# Designing a minibinder for the organic hydroperoxide resistance transcriptional regulator

The target is the organic hydroperoxide resistance transcriptional regulator from Pseudomonadota.

Target sequence: MTANTNRPSVTDKEGELRIEEQVCFSLYSLSRAFTKQYSILLKKLGITYPQYLAMMVLWQGDGLSIQEMADHIELEQATATPLIQRLEKLGLVSRVRSTADERRVEVFLTSKGRALFKKARDIPRQMGCATDLSESNAKKLIKQTNKIKTFIKENN

Starting binder: MSRYSDESARRQVAELQAEGYSGTFALDEVLGDYLMERSPGEEAAKEFEAILEDAVAEYEAEQANQ

Predicted structure:
Amino acid sequence: MTANTNRPSVTDKEGELRIEEQVCFSLYSLSRAFTKQYSILLKKLGITYPQYLAMMVLWQGDGLSIQEMADHIELEQATATPLIQRLEKLGLVSRVRSTADERRVEVFLTSKGRALFKKARDIPRQMGCATDLSESNAKKLIKQTNKIKTFIKENN
Amino acid sequence: MSRYSDESARRQVAELQAEGYSGTFALDEVLGDYLMERSPGEEAAKEFEAILEDAVAEYEAEQANQ
Repeated sequence: MTANTNRPSVTDKEGELRIEEQVCFSLYSLSRAFTKQYSILLKKLGITYPQYLAMMVLWQGDGLSIQEMADHIELEQATATPLIQRLEKLGLVSRVRSTADERRVEVFLTSKGRALFKKARDIPRQMGCATDLSESNAKKLIKQTNKIKTFIKENN
Repeated sequence: MSRYSDESARRQVAELQAEGYSGTFALDEVLGDYLMERSPGEEAAKEFEAILEDAVAEYEAEQANQ
């Protein structure tokens, strides 16, 4: 809808700003839609999307330090610590101080945390159905968004 | 500022519990959103978690009065 008939547009021919043409807004709104959809799908697993991200890292290989976990999910260590503590309260992980370095805390899956993978294995398929996002298009999107993110990180 | 104030946190937890989510899940959902959006330090995260714990208990007390 154009601005009301009695109010002139602020834009000019050289400076049009249309919200539907803004990549940043498009990605922001998509991220919110994805997060909401994950919340629905993950309810049956009893974990949240950030917890799911942390579990995905651990299912690939546990025994990581909290800093290594933080790096994988792009959090500061100070922020990752309370996230891991919540997973421990849920009985999904345990924190063990390294015998080689008492300041290093390593995160291991419990038997409950390992077993949760079987329920989580179908989440990607369910998400694909919920978003109508083909595997091919998902790969293209991941590649392009990662390229942009890397450029921003390296030049700011 | 924001949706991570005490009042907003309590409202978000209550809304999730009213939709049928457990108190634990409702707490973790709001806390996780805060952690990802604000990257708070450990102390700030613990303080916010305590607010959410109180909000869960408050909702459960209201349910018991019905």

All structures and binding outcomes here are computed predictions, not laboratory measurements.

## Design 1

Binder Glu42, in helix 3, rests against the target's Thr81. What does Glu42Thr do?

Prediction: It ranks far worse, and the starting binder remains the incumbent, the best design so far. The variant cannot be placed reliably on the target. Threonine is shorter, uncharged and less suited to helices, so it may lose the contact or unsettle this end of helix 3.

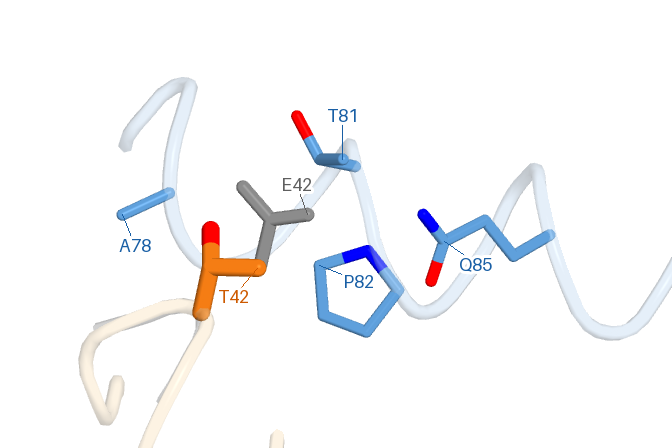
Glu42Thr near target Thr81 and Pro82, with the old side chain gray, the new one orange and the target's residues blue. These views use one predicted model apiece and draw its polar contacts as dashes; some don't hold up in repeat predictions, and the text doesn't count them.

## Design 2

The backbone of binder Pro40, in the loop between helices 2 and 3, hydrogen-bonds to target Thr79. How does Pro40Arg fare?

Prediction: The design is predicted to bind far worse, with no dependable bound structure, and is dropped. Arginine could make the same backbone bond, but proline's rigid ring probably holds the loop in the shape that bond needs.

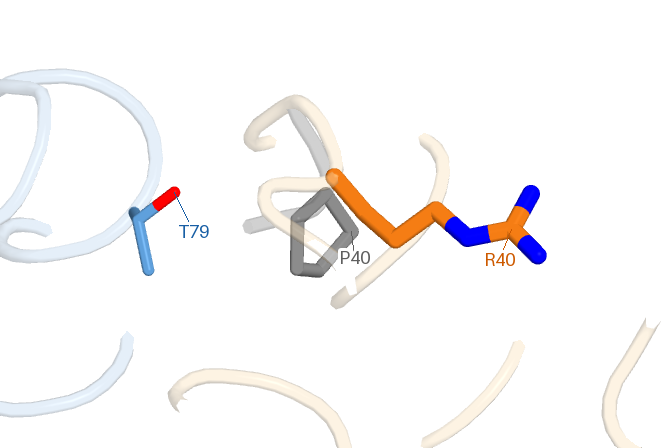
Pro40Arg beside target Thr79.

## Design 3

Binder Phe25, in helix 2, lies against target Lys43 and the loop residues Gly46, Ile47 and Thr48. What follows from Phe25Tyr?

Prediction: This design ranks better and becomes the incumbent. Tyr25 stays against the loop, though the Lys43 contact drops out in this model. An aromatic ring with a polar tip may suit this partly polar surface, but no new hydrogen bond appears to explain the gain.

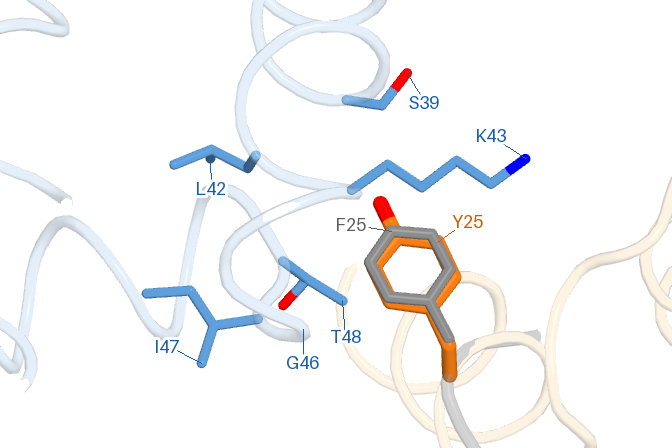
Phe25Tyr with target Lys43, Gly46, Ile47 and Thr48.

## Design 4

In the incumbent, loop residue Tyr21 leans on target Lys43. In helix 2, Leu27 meets target Arg86, while Glu29 grazes target Ser39 and Thr48. How does Tyr21Leu+Leu27Ile+Glu29Pro compare?

Prediction: It ranks far worse, its position on the target is uncertain, and the incumbent stands. Proline is a natural suspect because it breaks backbone hydrogen bonding within a helix. Losing the tyrosine ring or reshaping residue 27 could also matter, and the swaps cannot be separated.

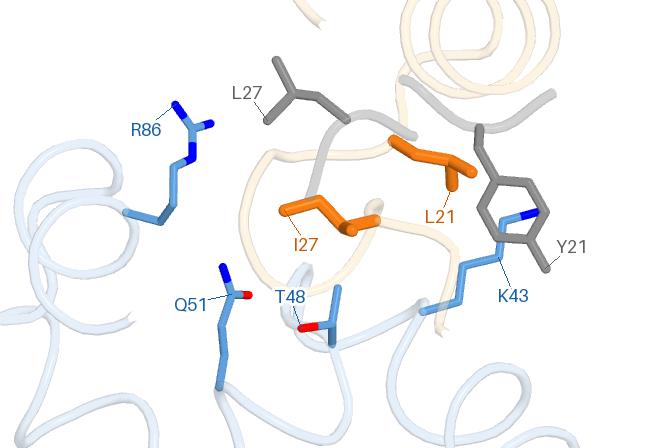
Tyr21Leu and Leu27Ile, laid onto the earlier design's pose, near target Lys43, Gln51 and Arg86.

## Design 5

Binder Glu19 sits in helix 1 and makes no lasting contact with the target. What is the effect of Glu19Ser?

Prediction: The design is predicted to bind worse and is set aside. Ser19 does not engage the target either, so contacts do not explain the loss. Serine's weaker preference for helices may make the binder's own fold less stable.

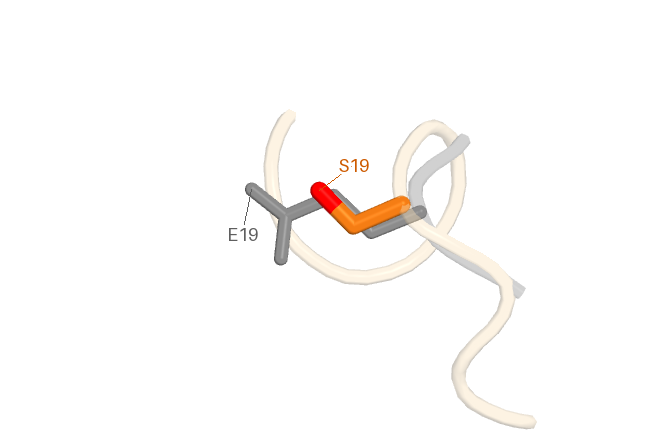
Glu19Ser, with no target residue close enough to be drawn.

## Design 6

Binder Glu29 brushes target Ser39 and Thr48. In helix 3, Ala45 sits against target Pro82, and Glu49 forms salt bridges with target Arg86 and Lys89. What happens with Glu29Asp+Ala45Glu+Glu49Asp?

Prediction: The combination ranks far worse and is discarded, with no convincing placement on the target. Aspartate keeps the charge at 49 but may fall short of the basic residues, and glutamate at 45 may crowd Pro82. No single swap can be blamed.

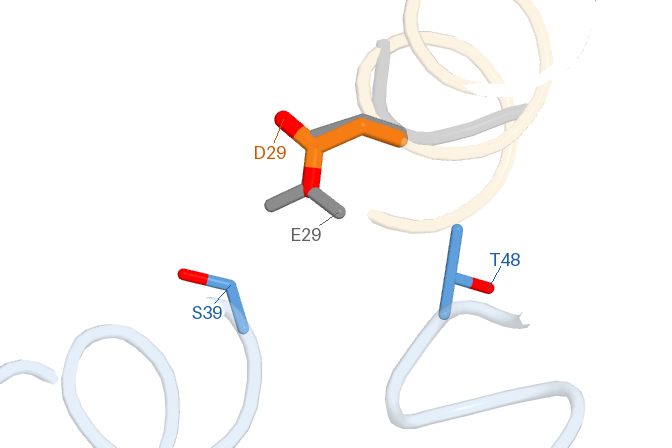
Glu29Asp, laid onto the earlier design's pose, beside target Ser39 and Thr48.

## Design 7

Binder Met36, in helix 2, nestles against target Pro50 and Leu75. How does Met36Phe rank?

Prediction: It ranks worse, so methionine stays. Phe36 keeps those partners and also reaches target Leu53 and Ile73, yet the wider contact brings no benefit. Flexible methionine may fit this hydrophobic patch more comfortably than a rigid ring does.

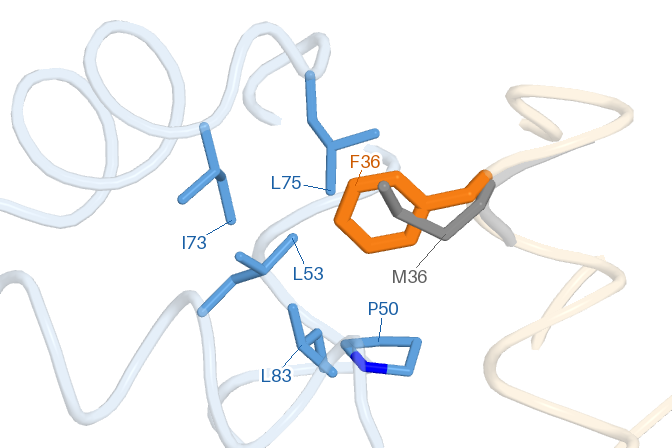
Met36Phe among target Pro50, Leu53, Ile73 and Leu75.

## Design 8

The binder's Ser39, in the loop after helix 2, only skims target Thr79 in the incumbent. What does Ser39Gln bring?

Prediction: The design is predicted to bind better and takes over as the incumbent, carrying Tyr25 and Gln39. Gln39 lies against target Leu75, and its backbone hydrogen-bonds to Thr79. The longer side chain probably covers part of the leucine and steadies the loop, while its amide can stay exposed to water.

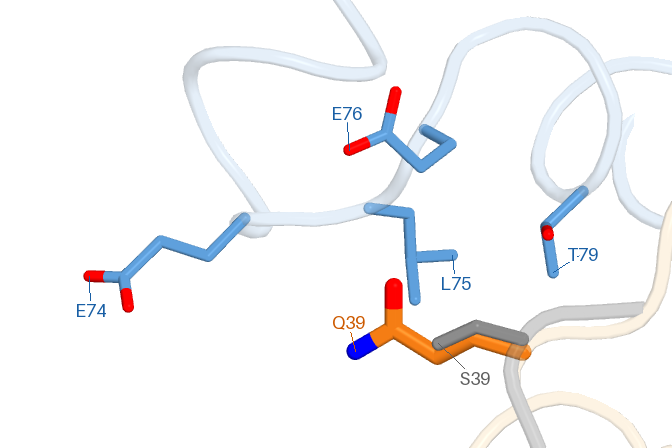
Ser39Gln near target Glu74, Leu75, Glu76 and Thr79.

## Design 9

Binder Asp6, in helix 1, has no regular partner on the target. Where does Asp6Glu leave the design?

Prediction: It ranks about the same, and the swap is not adopted here. Glu6 also stays clear of the target, so a slightly longer side chain with the same charge seems to matter little.

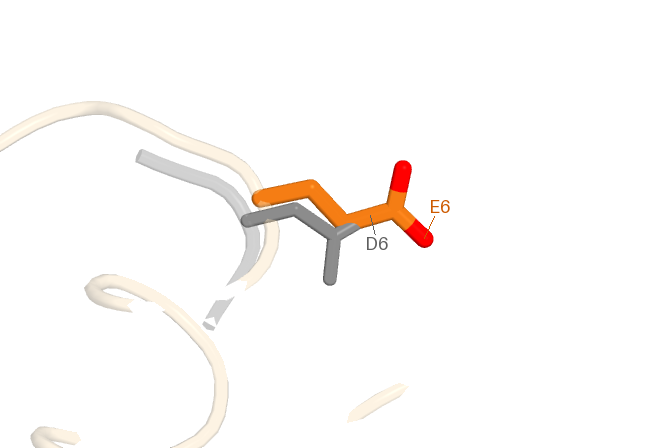
Asp6Glu, with no target residue near enough to show.

## Design 10

Binder Asp28, in helix 2, sits against target Gln51, hydrogen-bonds to it and forms a salt bridge with target Arg86. What comes of Asp28Trp?

Prediction: This design is predicted to bind far worse and is rejected, with no trustworthy arrangement of the complex. Tryptophan cannot form the salt bridge, and its bulk probably does not fit where a small acid links polar partners.

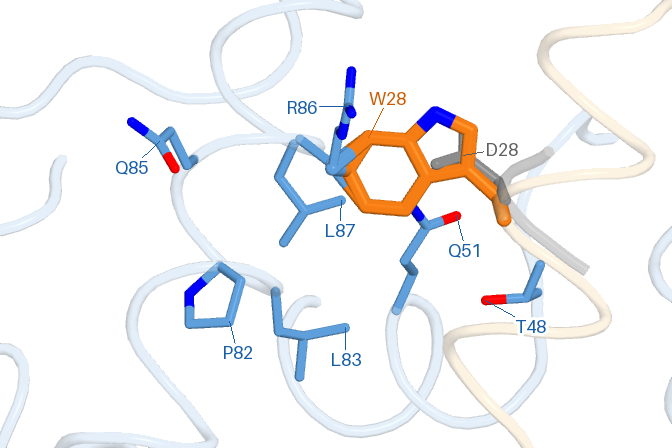
Asp28Trp amid target Thr48, Gln51, Leu83 and Arg86.

## Design 11

Binder Arg38, at the end of helix 2, makes no consistent contact with the target. How does Arg38Met fare?

Prediction: The ranking is essentially unchanged, and the incumbent keeps arginine. Met38 finds no partner either, which suggests that this charge contributes little to the interface.

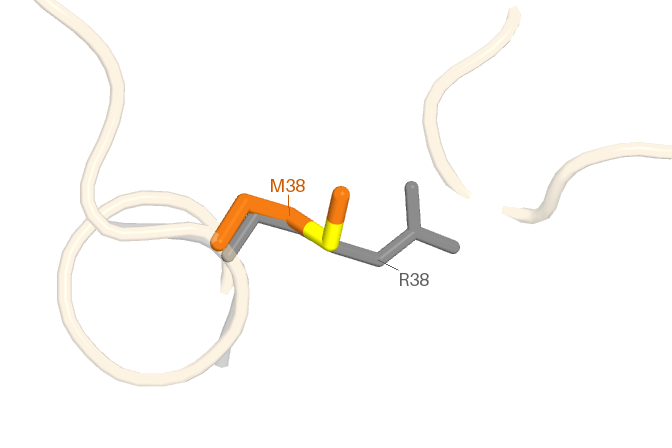
Arg38Met, with no target residue within drawing range.

## Design 12

Binder Leu27 rests on target Arg86, and Asp28 bonds with target Gln51 and Arg86. Glu53, in helix 3, lightly touches target Arg86 and Lys89. What results from Leu27His+Asp28Glu+Glu53Gly?

Prediction: It ranks far worse, the binder's placement becomes unreliable, and the incumbent holds. All the swaps alter the surroundings of Arg86. Glutamate may be too long at 28, histidine is more polar than leucine, and glycine removes an acid and may loosen helix 3. Their separate effects are unknown.

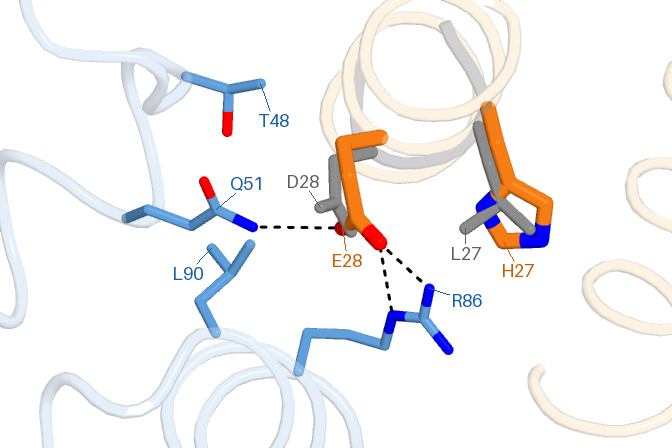
Asp28Glu and Leu27His near target Gln51, Arg86 and Leu90.

## Design 13

Binder Lys46, in helix 3, makes glancing contact with target Gln85. What does Lys46Gln do?

Prediction: The design is predicted to bind about as well as the incumbent, which is retained. Gln46 loses even that light touch, so the contact is probably dispensable.

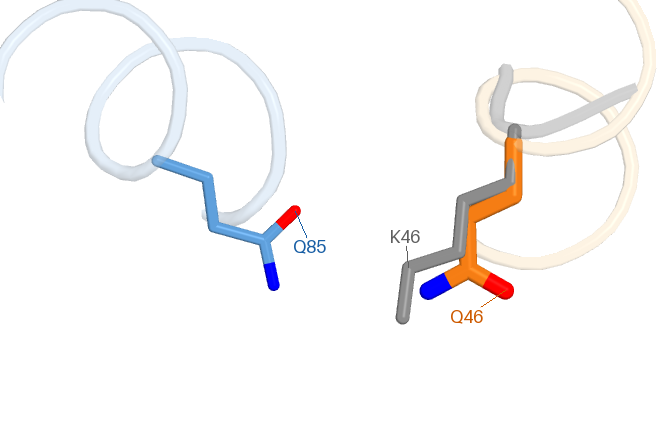
Lys46Gln beside target Gln85.

## Design 14

Binder Met36 meets target Pro50 and Leu75, while Gln39 lies against Leu75 and bonds through its backbone to target Thr79. Ala64, in helix 3, has no stable target contact. How does Met36Phe+Gln39Gly+Ala64Lys compare?

Prediction: This design ranks far worse, yields no credible bound structure and goes no further. Met36Phe is already unfavorable alone. Glycine may add to the harm by removing the side chain against Leu75 and loosening the loop, though neither it nor Ala64Lys is tested separately.

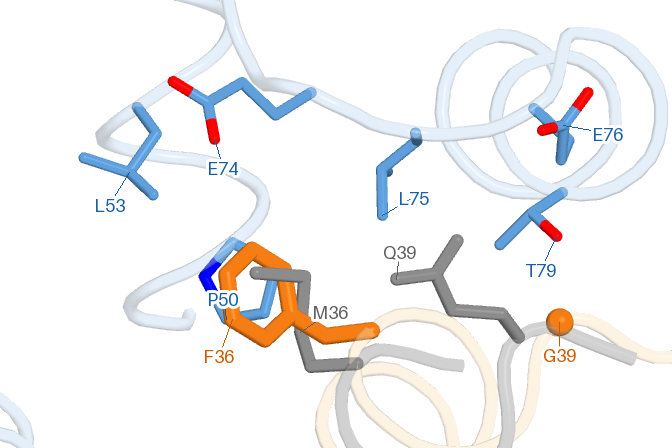
Met36Phe and Gln39Gly near target Pro50, Leu75 and Thr79.

## Design 15

Binder Arg11, in helix 1, does not engage the target in any sustained way. What follows from the charge reversal Arg11Glu?

Prediction: It ranks roughly level with the incumbent and is not carried forward. Glu11 likewise stays off the target, and the position is probably too remote for its charge to matter.

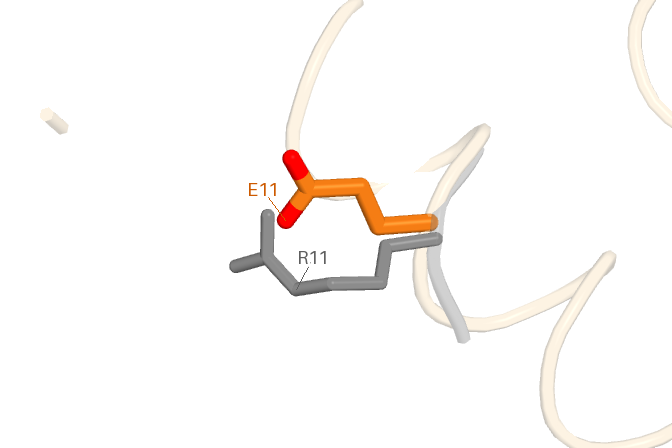
Arg11Glu, with no target residue close enough to appear.

## Design 16

Binder Leu31, in helix 2, lies against target Arg86. Neither Asp6 in helix 1 nor Asp54 in helix 3 has a lasting target contact. What is the effect of Asp6Glu+Leu31Phe+Asp54Ser?

Prediction: The design is predicted to bind better and becomes the incumbent. Phe31 keeps the Arg86 contact and adds target Pro82, while Glu6 and Ser54 remain off the interface. Aromatic rings sit well against both proline and arginine, and Asp6Glu alone is neutral. That makes Leu31Phe a plausible source of the gain, but it is not isolated from the other swaps.

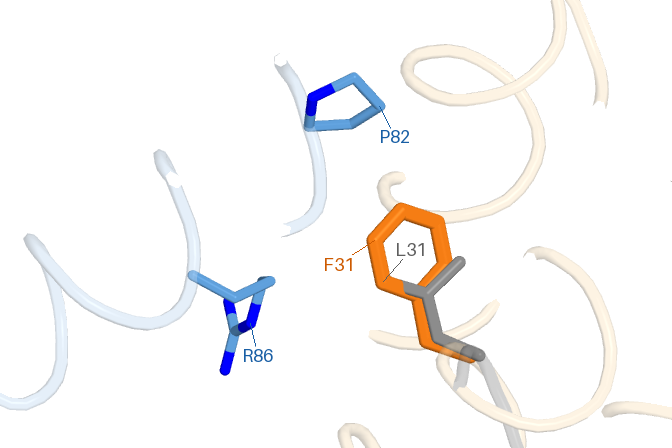
Leu31Phe beside target Pro82 and Arg86.

## The best design overall

Design 16 carries Asp6Glu+Phe25Tyr+Leu31Phe+Ser39Gln+Asp54Ser relative to the starting binder. It ranks far better than the start, and its interface is modelled with confidence.

Its sequence: MSRYSEESARRQVAELQAEGYSGTYALDEVFGDYLMERQPGEEAAKEFEAILESAVAEYEAEQANQ

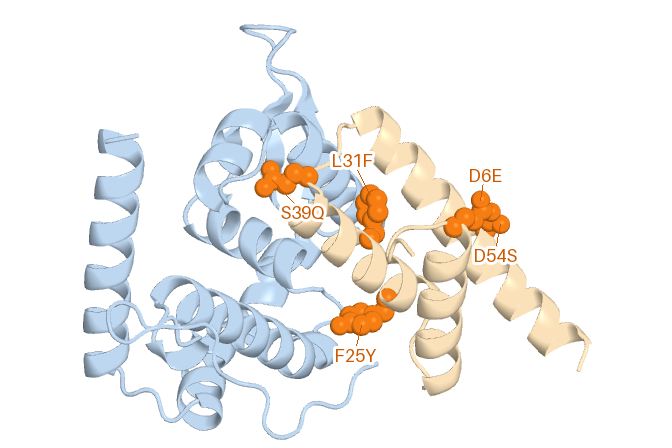
The whole final complex, with the target pale blue, the binder pale orange and the side chains that differ from the start as orange spheres.

## What this target wants from a binder

The predictions favor acidic side chains facing the target's Arg86 and Lys89. Binder Asp28 links Arg86 with target Gln51, Glu49 pairs with both basic residues, and Glu53 pairs with Lys89. A small acid appears to suit position 28.

Beside these charges, the favored design has a hydrophobic face. Binder Leu27 and Phe31 meet Arg86, while Phe31, Leu35 and the small Ala45 surround target Pro82. Leu35 also reaches target Thr79 and Leu83. At binder position 36, flexible methionine is preferred to phenylalanine against target Pro50 and Leu75.

At one edge, the predictions favor tyrosine at binder position 25, against the target's loop around Gly46 and Thr48. Nearby, binder Tyr21 rests on target Lys43 and Glu29 hydrogen-bonds to target Ser39. At the other edge they favor Gln39 against Leu75, a rigid Pro40 beside Thr79, and Glu42 against target Thr81.

They disfavor a bulky ring at 28 or 36, arginine at 40, threonine at 42 and even serine at the noncontacting position 19. Proline or glycine within the helices and shortened acids also call for caution, although that evidence comes only from combined swaps. Binder positions 6, 11, 38 and 46 tolerate the swaps tried. Binder Arg3 remains close to target Arg32, a possible repulsion that no design tests.